Interviewer: The surface this nanobody covers is a mostly helical patch, part hydrophobic and part charged, on a Fido domain-containing protein from Bacilli.

The target is: MRYLTEPEIIMLNGLLIKKYSPMEPIGVVEPNSLNMSVELPKQVVFNQELYPSIPEKAGILYKNLVIKHCFANANKRTALASLGLFLKYNGWQLLAGNKDAEDFTVAIALDSNMALTTISNWIEKNSAMPKIR

The starting binder is: QGQLVESGGGLVQPGGSLRLSCADAGSLSNTVARAWYRQAPGKERELVARIFTFGYISYADFVKGRFTISRDNAKSTLYLQMNSLKPEDTAMYYCARIDSSDGDERTYWGQGTRVTVSA

Structure prediction before any mutation:
Amino acid sequence: MRYLTEPEIIMLNGLLIKKYSPMEPIGVVEPNSLNMSVELPKQVVFNQELYPSIPEKAGILYKNLVIKHCFANANKRTALASLGLFLKYNGWQLLAGNKDAEDFTVAIALDSNMALTTISNWIEKNSAMPKIR
Amino acid sequence: QGQLVESGGGLVQPGGSLRLSCADAGSLSNTVARAWYRQAPGKERELVARIFTFGYISYADFVKGRFTISRDNAKSTLYLQMNSLKPEDTAMYYCARIDSSDGDERTYWGQGTRVTVSA
């Protein structure tokens, strides 16, 4: 299992701002929220992972990066890029088209009460899973 | 862009039903969601129901199964079926289209249709 680190997500944010909105300020504005977003996928309660599957781990990371506004700018783009990178690190590949993925990211932002199962089901439906080799 | 036109409002007794319609002449290529909002006198505008282009629907808690949002994509029309209406549902009801392009959302609003629920 390969988790994203805070420096990796901060680097993605900076790259996305440079590419898409280079006049916007770069920075972490909610460092506790960023730390929580990185640590939640790893959580163990009563010796059981709180988020045991890759879609659930990816989903809670992605949701929190959308709704917690960790960065000054590009929170939605950073969340989606982080989702893609997390999946890739773990042998998955997000297959949703760019518009479909961006629209789903906006839906999470618009409905902060969206259930994690809705997000994890979308991730699973729109990703290629590891092959048996 | 485009113009949103609501219809179907009116005066109804408690327990009654209304069906609101919203025609949207605008291009929907950038649309992420369509929604109904309402605003009662002296209150802030609040979400009633939202339907996303990928089919996910969310309702405000006060709806409690009484209202149903739906759409007819062939006619570019959004609907709100309102059942079991209560006096507290009295408000101006607005149709909205939420577009997302170039990284930002933009909301387009209709002019509203009035719903009055009174004995």
């Amino acid at each position: 299992m390969r988790y994203l680190t805070e420096p990796e997500i901060i680097m993605l944010n900076g790259l996305l701002i440079k590419k898409y909105s280079p006049m916007e300020p770069i920075g972490v504005v909610e460092p506790n929220s960023l730390n929580m977003s990185v640590e939640l996928p790893k959580q163990v309660v009563f010796n059981q992972e709180l988020y045991p599957s890759i879609p659930e781990k990816a989903g809670i990371l992605y949701k929190n990066l959308v709704i917690k506004h960790c960065f000054a700018n590009a929170n939605k783009r950073t969340a989606l890029a982080s989702l893609g990178l997390f999946l890739k690190y773990n042998g998955w590949q997000l297959l949703a088209g760019n518009k479909d993925a961006e629209d789903f990211t906006v839906a999470i932002a618009l409905d902060s009460n969206m259930a994690l199962t809705t997000i994890s089901n979308w991730i699973e439906k729109n990703s290629a899973m590891p092959k048996i080799r | 862009q485009g113009q949103l036109v609501e219809s179907g409002g009116g005066l109804v007794q408690p327990g009654g039903s209304l069906r609101l319609s919203c025609a949207d002449a605008g291009s929907l290529s950038n649309t992420v969601a369509r929604a109904w909002y309402r605003q009662a006198p002296g209150k802030e505008r609040e979400l009633v129901a939202r339907i996303f282009t990928f089919g996910y629907i969310s309702y405000a808690d006060f709806v409690k199964g009484r209202f149903t949002i739906s759409r007819d994509n062939a006619k570019s029309t959004l609907y709100l079926q309102m059942n079991s209406l209560k006096p507290e549902d009295t408000a101006m009801y607005y149709c909205a289209r939420i577009d997302s392009s170039d990284g930002d959302e933009r909301t387009y609003w209709g002019q509203g249709t009035r719903v009055t629920v009174s004995a």

Numbering runs sequentially along each chain, with no antibody scheme. How do the two meet?

Designer: Every structure and outcome here is predicted, and none rests on a binding measurement. The binder's CDR2 loop lies along target Phe104, Ala107, Leu110 and Asp111. CDR1 meets target Asp103 and Val106, and CDR3 reaches target Lys76.

Interviewer: The first candidate is Arg50Tyr in CDR2. The arginine rests against target Leu110 and hydrogen-bonds to its backbone. Is predicted binding gained or reduced?

Designer: Gained, so this becomes the incumbent, the design that further changes build on and are compared with. Tyrosine keeps both contacts and adds target Asp111, while binder Ile98 now meets target Leu110. A ring probably suits that leucine better than a flexible, charged chain.

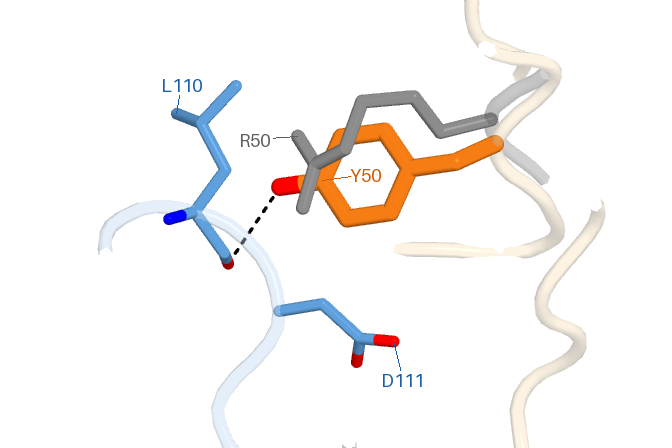
Arg50Tyr beside target Leu110 and Asp111, with the old side chain gray, the new one orange and target residues blue. Here and below, any dashes link polar atoms that lie close in one sampled model; the discussion ignores those that don't recur across predictions.

Interviewer: Glu105Thr replaces a CDR3 glutamate that forms a salt bridge with target Lys76 and touches target Val106. Is modelled binding better, or not?

Designer: Better, yes, and the change stays. The bridge goes and threonine only grazes target Val106, so the contacts don't explain the gain.

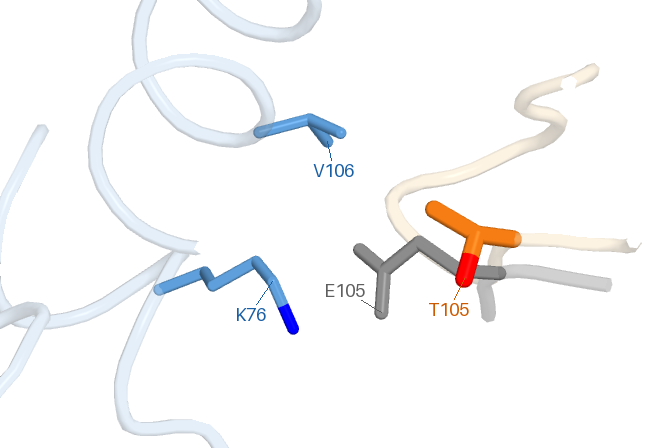
Glu105Thr with target Lys76 and Val106.

Interviewer: In CDR3, Ser100 just brushes target Lys99 and Val106. True or false: Ser100Arg changes predicted binding very little.

Designer: False; it deteriorates. Arginine forms a salt bridge with target Asp103 but presses against target Lys99, where repulsion may outweigh that benefit.

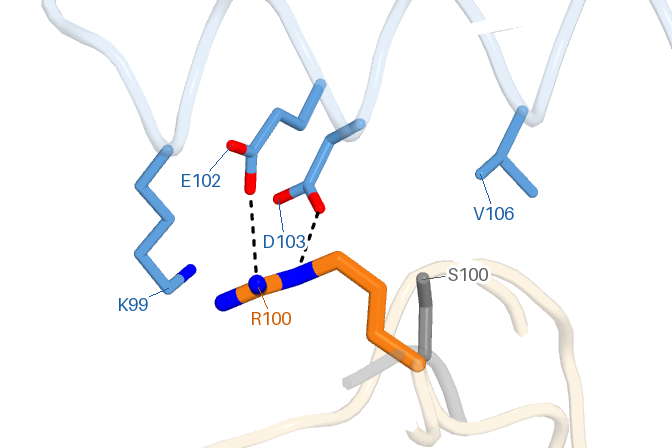
Ser100Arg among target Lys99, Glu102, Asp103 and Val106.

Interviewer: Tyr50Ala comes with Phe52Tyr. Binder Tyr50 contacts target Leu110 and Asp111, and binder Phe52 covers target Ala107 and Leu110. Is the prediction gain, loss or neutral?

Designer: Loss, a large one. Alanine holds no lasting contact, and the new tyrosine keeps only target Ala107. Uncovering the leucine is a likely cause, though the two changes can't be separated.

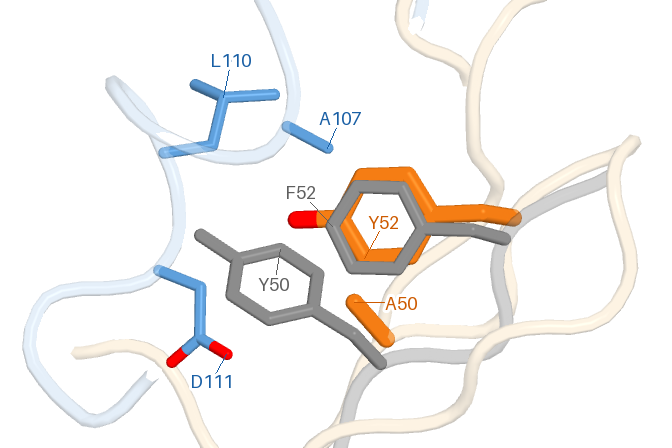
Tyr50Ala and Phe52Tyr with target Ala107, Leu110 and Asp111.

Interviewer: Take Gly103Met with Thr105Val in CDR3. Both old residues skim target Val106, and the glycine also skims target Lys76. Is computed binding gained or reduced?

Designer: Gained, and both enter the incumbent. Methionine nestles among target Lys76, Arg77, Leu80, Glu102, Thr105 and Val106, while valine stays at the margin. Even charged residues offer carbon stems for packing, so filling this hollow plausibly helps, but the gain belongs to the pair.

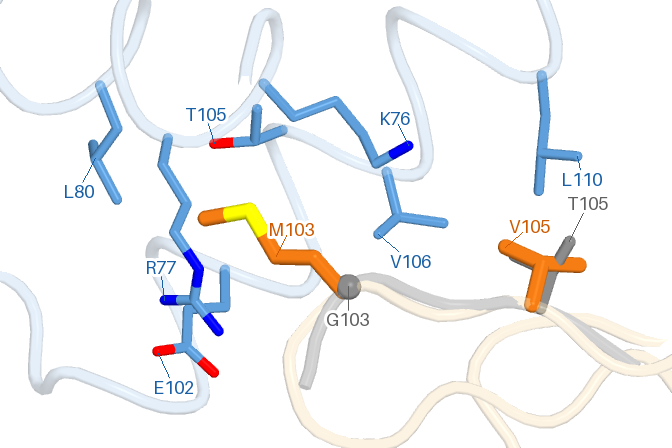
Gly103Met and Thr105Val among target Lys76, Arg77, Leu80, Glu102, Thr105 and Val106.

Interviewer: Tyr50Val with Met103Asn replaces the ring on target Leu110 and the methionine in that hollow. Is expected binding better, or not?

Designer: Not. It's far worse. Valine has no stable contact, and asparagine retains only target Lys76. Lost packing at both sites probably contributes.

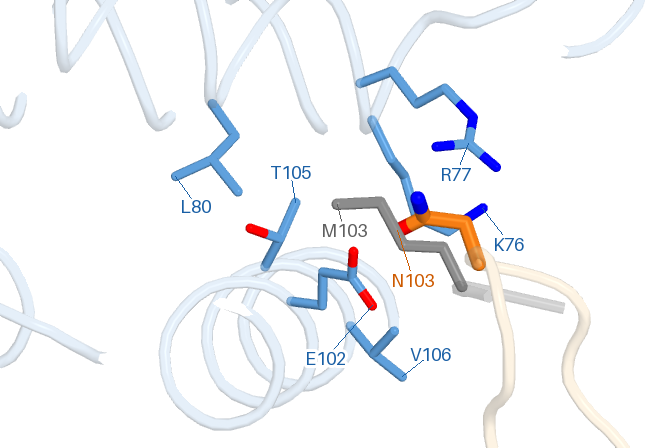
Met103Asn among target Lys76, Arg77, Leu80, Glu102, Thr105 and Val106.

Interviewer: In CDR1, Val32 leans on target Asp103. True or false: Val32Lys leaves modelled binding close to the incumbent's.

Designer: False; it weakens. Lysine gains a salt bridge to that aspartate but sits near target Lys99. As with arginine at binder position 100, the neighbouring positive charge may spoil the pairing.

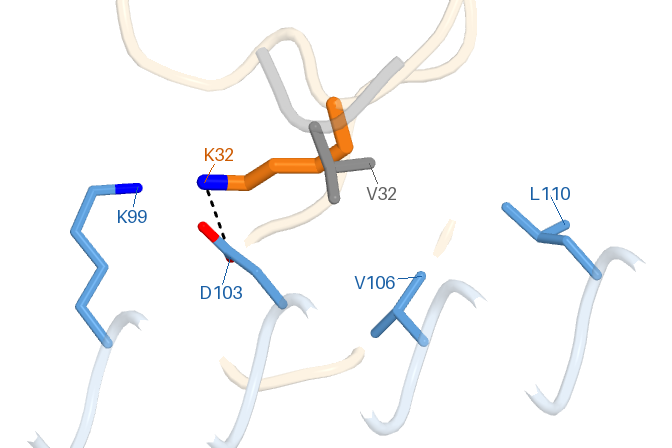
Val32Lys near target Lys99, Asp103, Val106 and Leu110.

Interviewer: Ile98Phe alters a CDR3 residue touching target Leu110. Label its predicted effect as gain, loss or neutral.

Designer: Neutral, so isoleucine stays. Phenylalanine touches the same leucine, and the extra bulk apparently adds little.

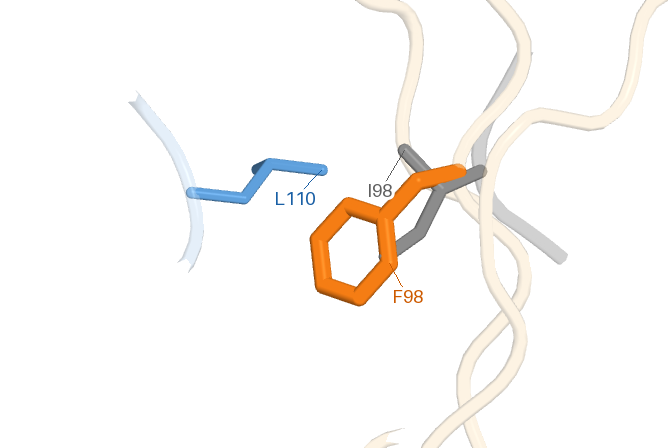
Ile98Phe beside target Leu110.

Interviewer: Met103Leu returns to the hollow by target Lys76 and Arg77. Is predicted binding gained or reduced?

Designer: Neither; it's about unchanged, and methionine stays. Leucine keeps target Lys76, Arg77, Glu102 and Thr105 while missing Leu80 and Val106. A similarly sized hydrophobic chain seems sufficient.

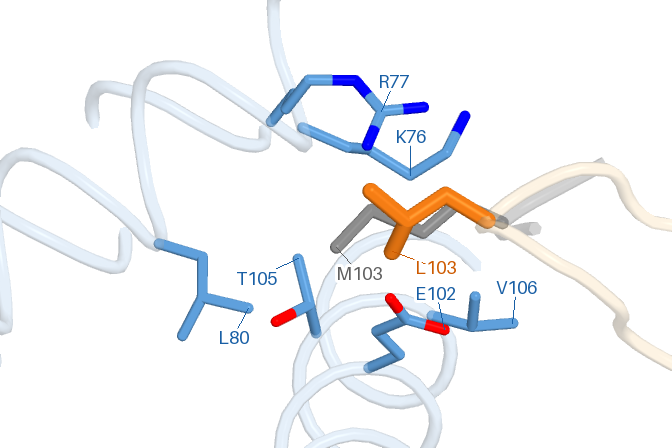
Met103Leu among target Lys76, Arg77, Leu80, Glu102, Thr105 and Val106.

Interviewer: Val32Asp with Phe52Met replaces the valine on target Asp103 and the ring on target Ala107 and Leu110. Is computed binding better, or not?

Designer: Not. It's much worse, and the binder can't be placed reliably. Facing aspartates could repel, and losing the ring could cost packing, but both ideas are conjecture.

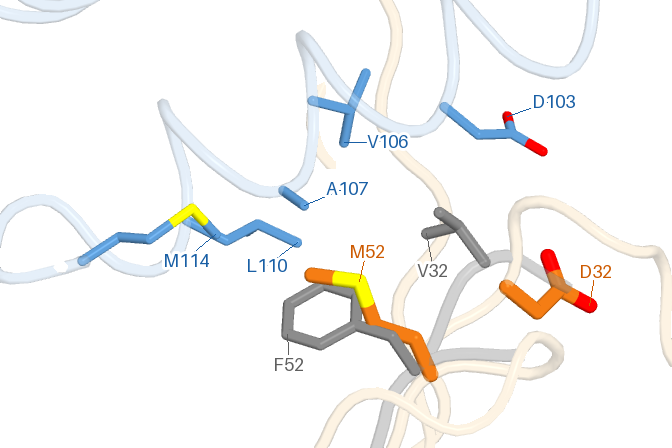
Val32Asp and Phe52Met laid onto the incumbent's pose, near target Asp103, Val106, Ala107, Leu110 and Met114.

Interviewer: Val32Trp alone replaces that valine beside target Asp103. True or false: predicted binding hardly moves.

Designer: False; it falls sharply. No dependable arrangement of the complex emerges. Tryptophan may simply be too large for the space.

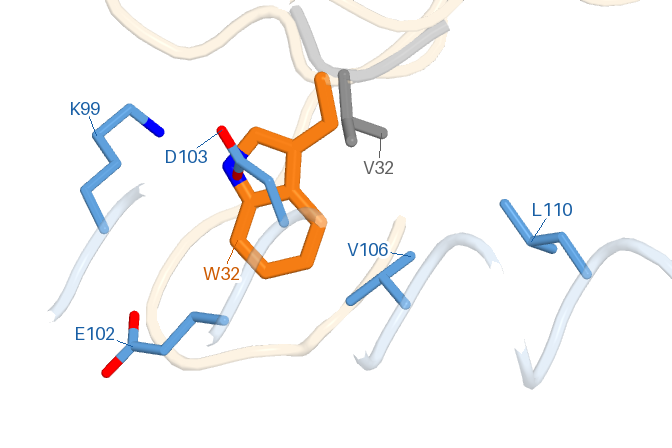
Val32Trp near target Lys99, Glu102, Asp103, Val106 and Leu110.

Interviewer: And Val32Leu, at the same contact with target Asp103: gain, loss or neutral?

Designer: Neutral in the prediction, so valine remains. Leucine touches target Asp103 and Val106, while binder Ser100 loses its contact with the latter. The site seems to tolerate a modest aliphatic chain.

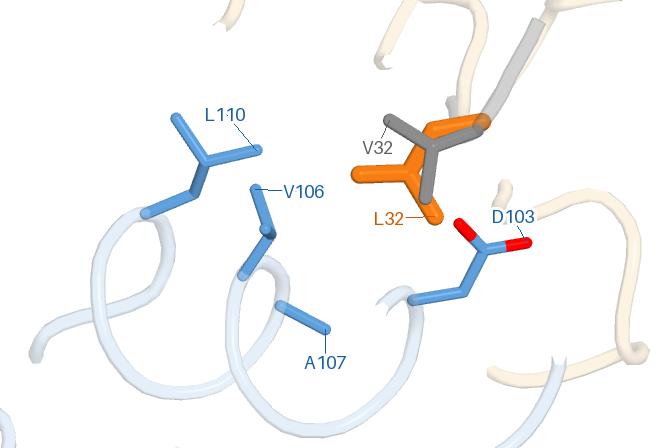
Val32Leu with target Asp103, Val106, Ala107 and Leu110.

Interviewer: In CDR2, Phe54 lies against target Phe104 and Ala107. Is modelled binding gained or reduced with Phe54Tyr?

Designer: Reduced. Both contacts persist, so they offer no explanation. Perhaps the added hydroxyl sheds water without finding a hydrogen-bond partner.

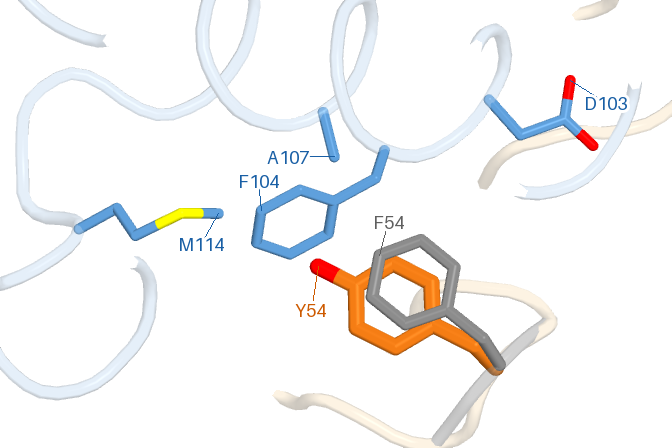
Phe54Tyr near target Asp103, Phe104, Ala107 and Met114.

Interviewer: Met103Asp replaces the methionine spanning the hollow from target Lys76 to Val106. Is expected binding better, or not?

Designer: Not. It's worse. Aspartate scarcely reaches target Arg77, and binder Ser100 and Asp102 lose their backbone hydrogen bonds to the target. Despite its positive residues, this hollow appears to prefer hydrophobic packing to a short acid.

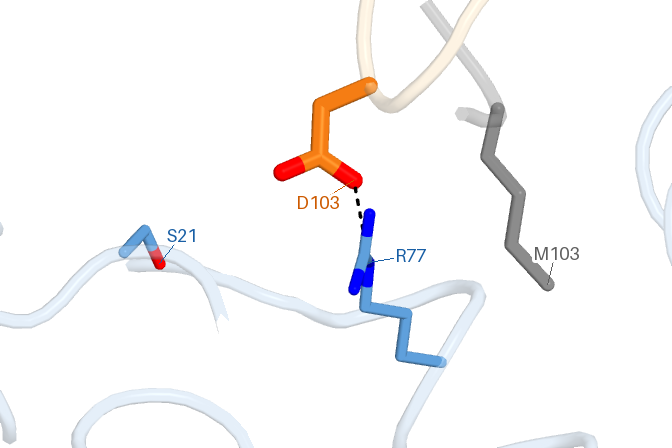
Met103Asp near target Ser21 and Arg77, with the old binder laid onto the new pose.

Interviewer: Phe52Ile alone replaces the ring over target Ala107 and Leu110. True or false: computed binding changes very little.

Designer: False; it deteriorates greatly. Isoleucine keeps target Ala107 but loses Leu110, and binder Tyr50 also gives up its packing and hydrogen bond there. The phenylalanine may both cover the leucine and support the tyrosine's position.

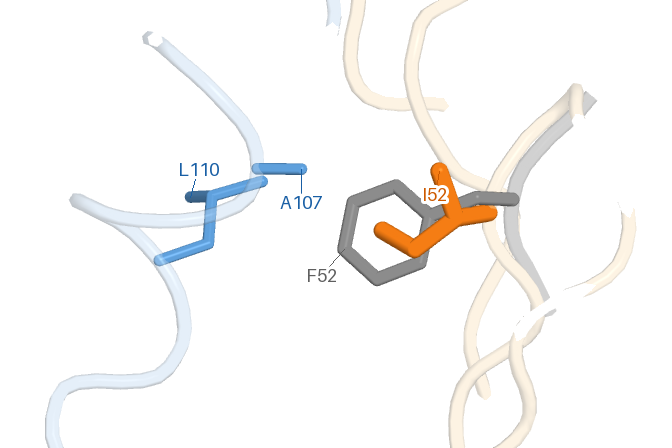
Phe52Ile beside target Ala107 and Leu110.

Interviewer: Phe54Ala replaces the ring against target Phe104 and Ala107. Would you label this candidate gain, loss or neutral?

Designer: A predicted loss. Alanine makes no sustained contact, presumably because a methyl group can't reach the surface the ring covers.

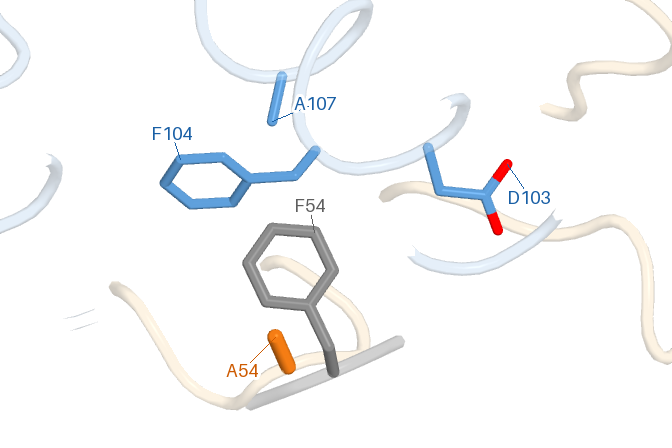
Phe54Ala near target Asp103, Phe104 and Ala107.

Interviewer: Val32Tyr with Met103Tyr changes the valine on target Asp103 and the methionine in the hollow. Is predicted binding gained or reduced?

Designer: Greatly reduced, with no trustworthy placement to read contacts from. Crowding would fit the tryptophan result at binder position 32, but either change could be responsible.

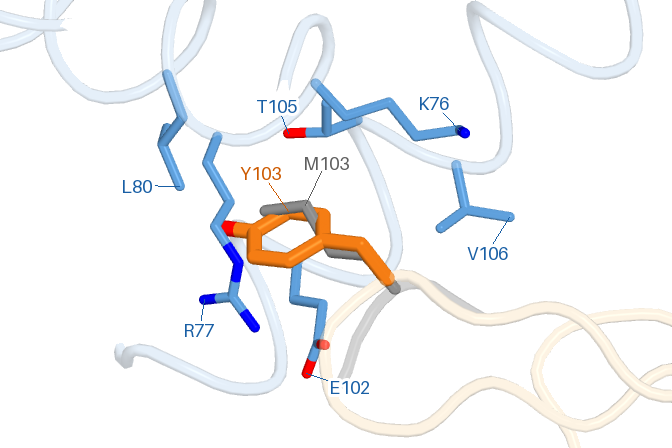
Met103Tyr among target Lys76, Arg77, Leu80, Glu102, Thr105 and Val106.

Interviewer: Val32Thr comes with Asp102Pro. The valine touches target Asp103, while the CDR3 aspartate makes a backbone hydrogen bond with target Arg77 and sits near the like-charged target Glu102. Is modelled binding better, or not?

Designer: Not. It's worse. Threonine hydrogen-bonds to target Asp103 and proline touches target Glu102, but the backbone bonds to target Arg77 and Lys99 disappear. Proline may distort the loop, though its effect isn't isolated.

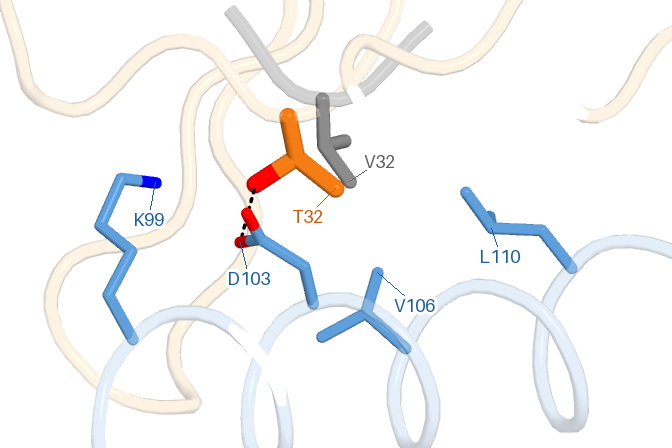
Val32Thr near target Lys99, Asp103, Val106 and Leu110.

Interviewer: Which design ranks highest overall?

Designer: The incumbent carrying Arg50Tyr, Gly103Met and Glu105Val, the last by way of threonine. It has a confidently modelled interface and is predicted to bind far better than the start.

Its sequence is: QGQLVESGGGLVQPGGSLRLSCADAGSLSNTVARAWYRQAPGKERELVAYIFTFGYISYADFVKGRFTISRDNAKSTLYLQMNSLKPEDTAMYYCARIDSSDMDVRTYWGQGTRVTVSA

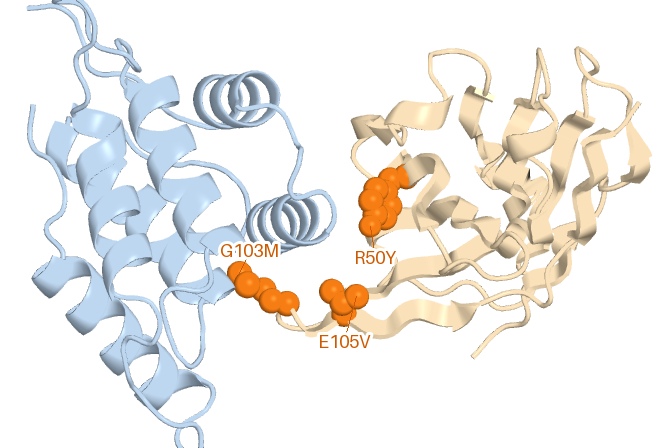
The final complex, with the target pale blue, the binder pale orange and side chains that differ from the start as orange spheres.

Interviewer: What does this target want from a binder?

Designer: The predictions favor an aromatic CDR2 face, with binder Tyr50 and Phe52 around target Leu110, and binder Phe54 on target Phe104 and Ala107. Binder Tyr56 and Ser58 add hydrogen bonds to target Asp111, though neither is varied here.

They also favor methionine or leucine at binder position 103, valine or leucine at 32, and threonine over glutamate at 105, where valine is seen only alongside another change. Position 98 accepts isoleucine or phenylalanine.

They argue against positive charges near target Lys99, very bulky residues at binder position 32, aspartate at 103, a hydroxyl on the ring at 54, and trading the CDR2 rings for smaller side chains. On this surface, well-fitted hydrophobic packing appears to count for more than an added salt bridge.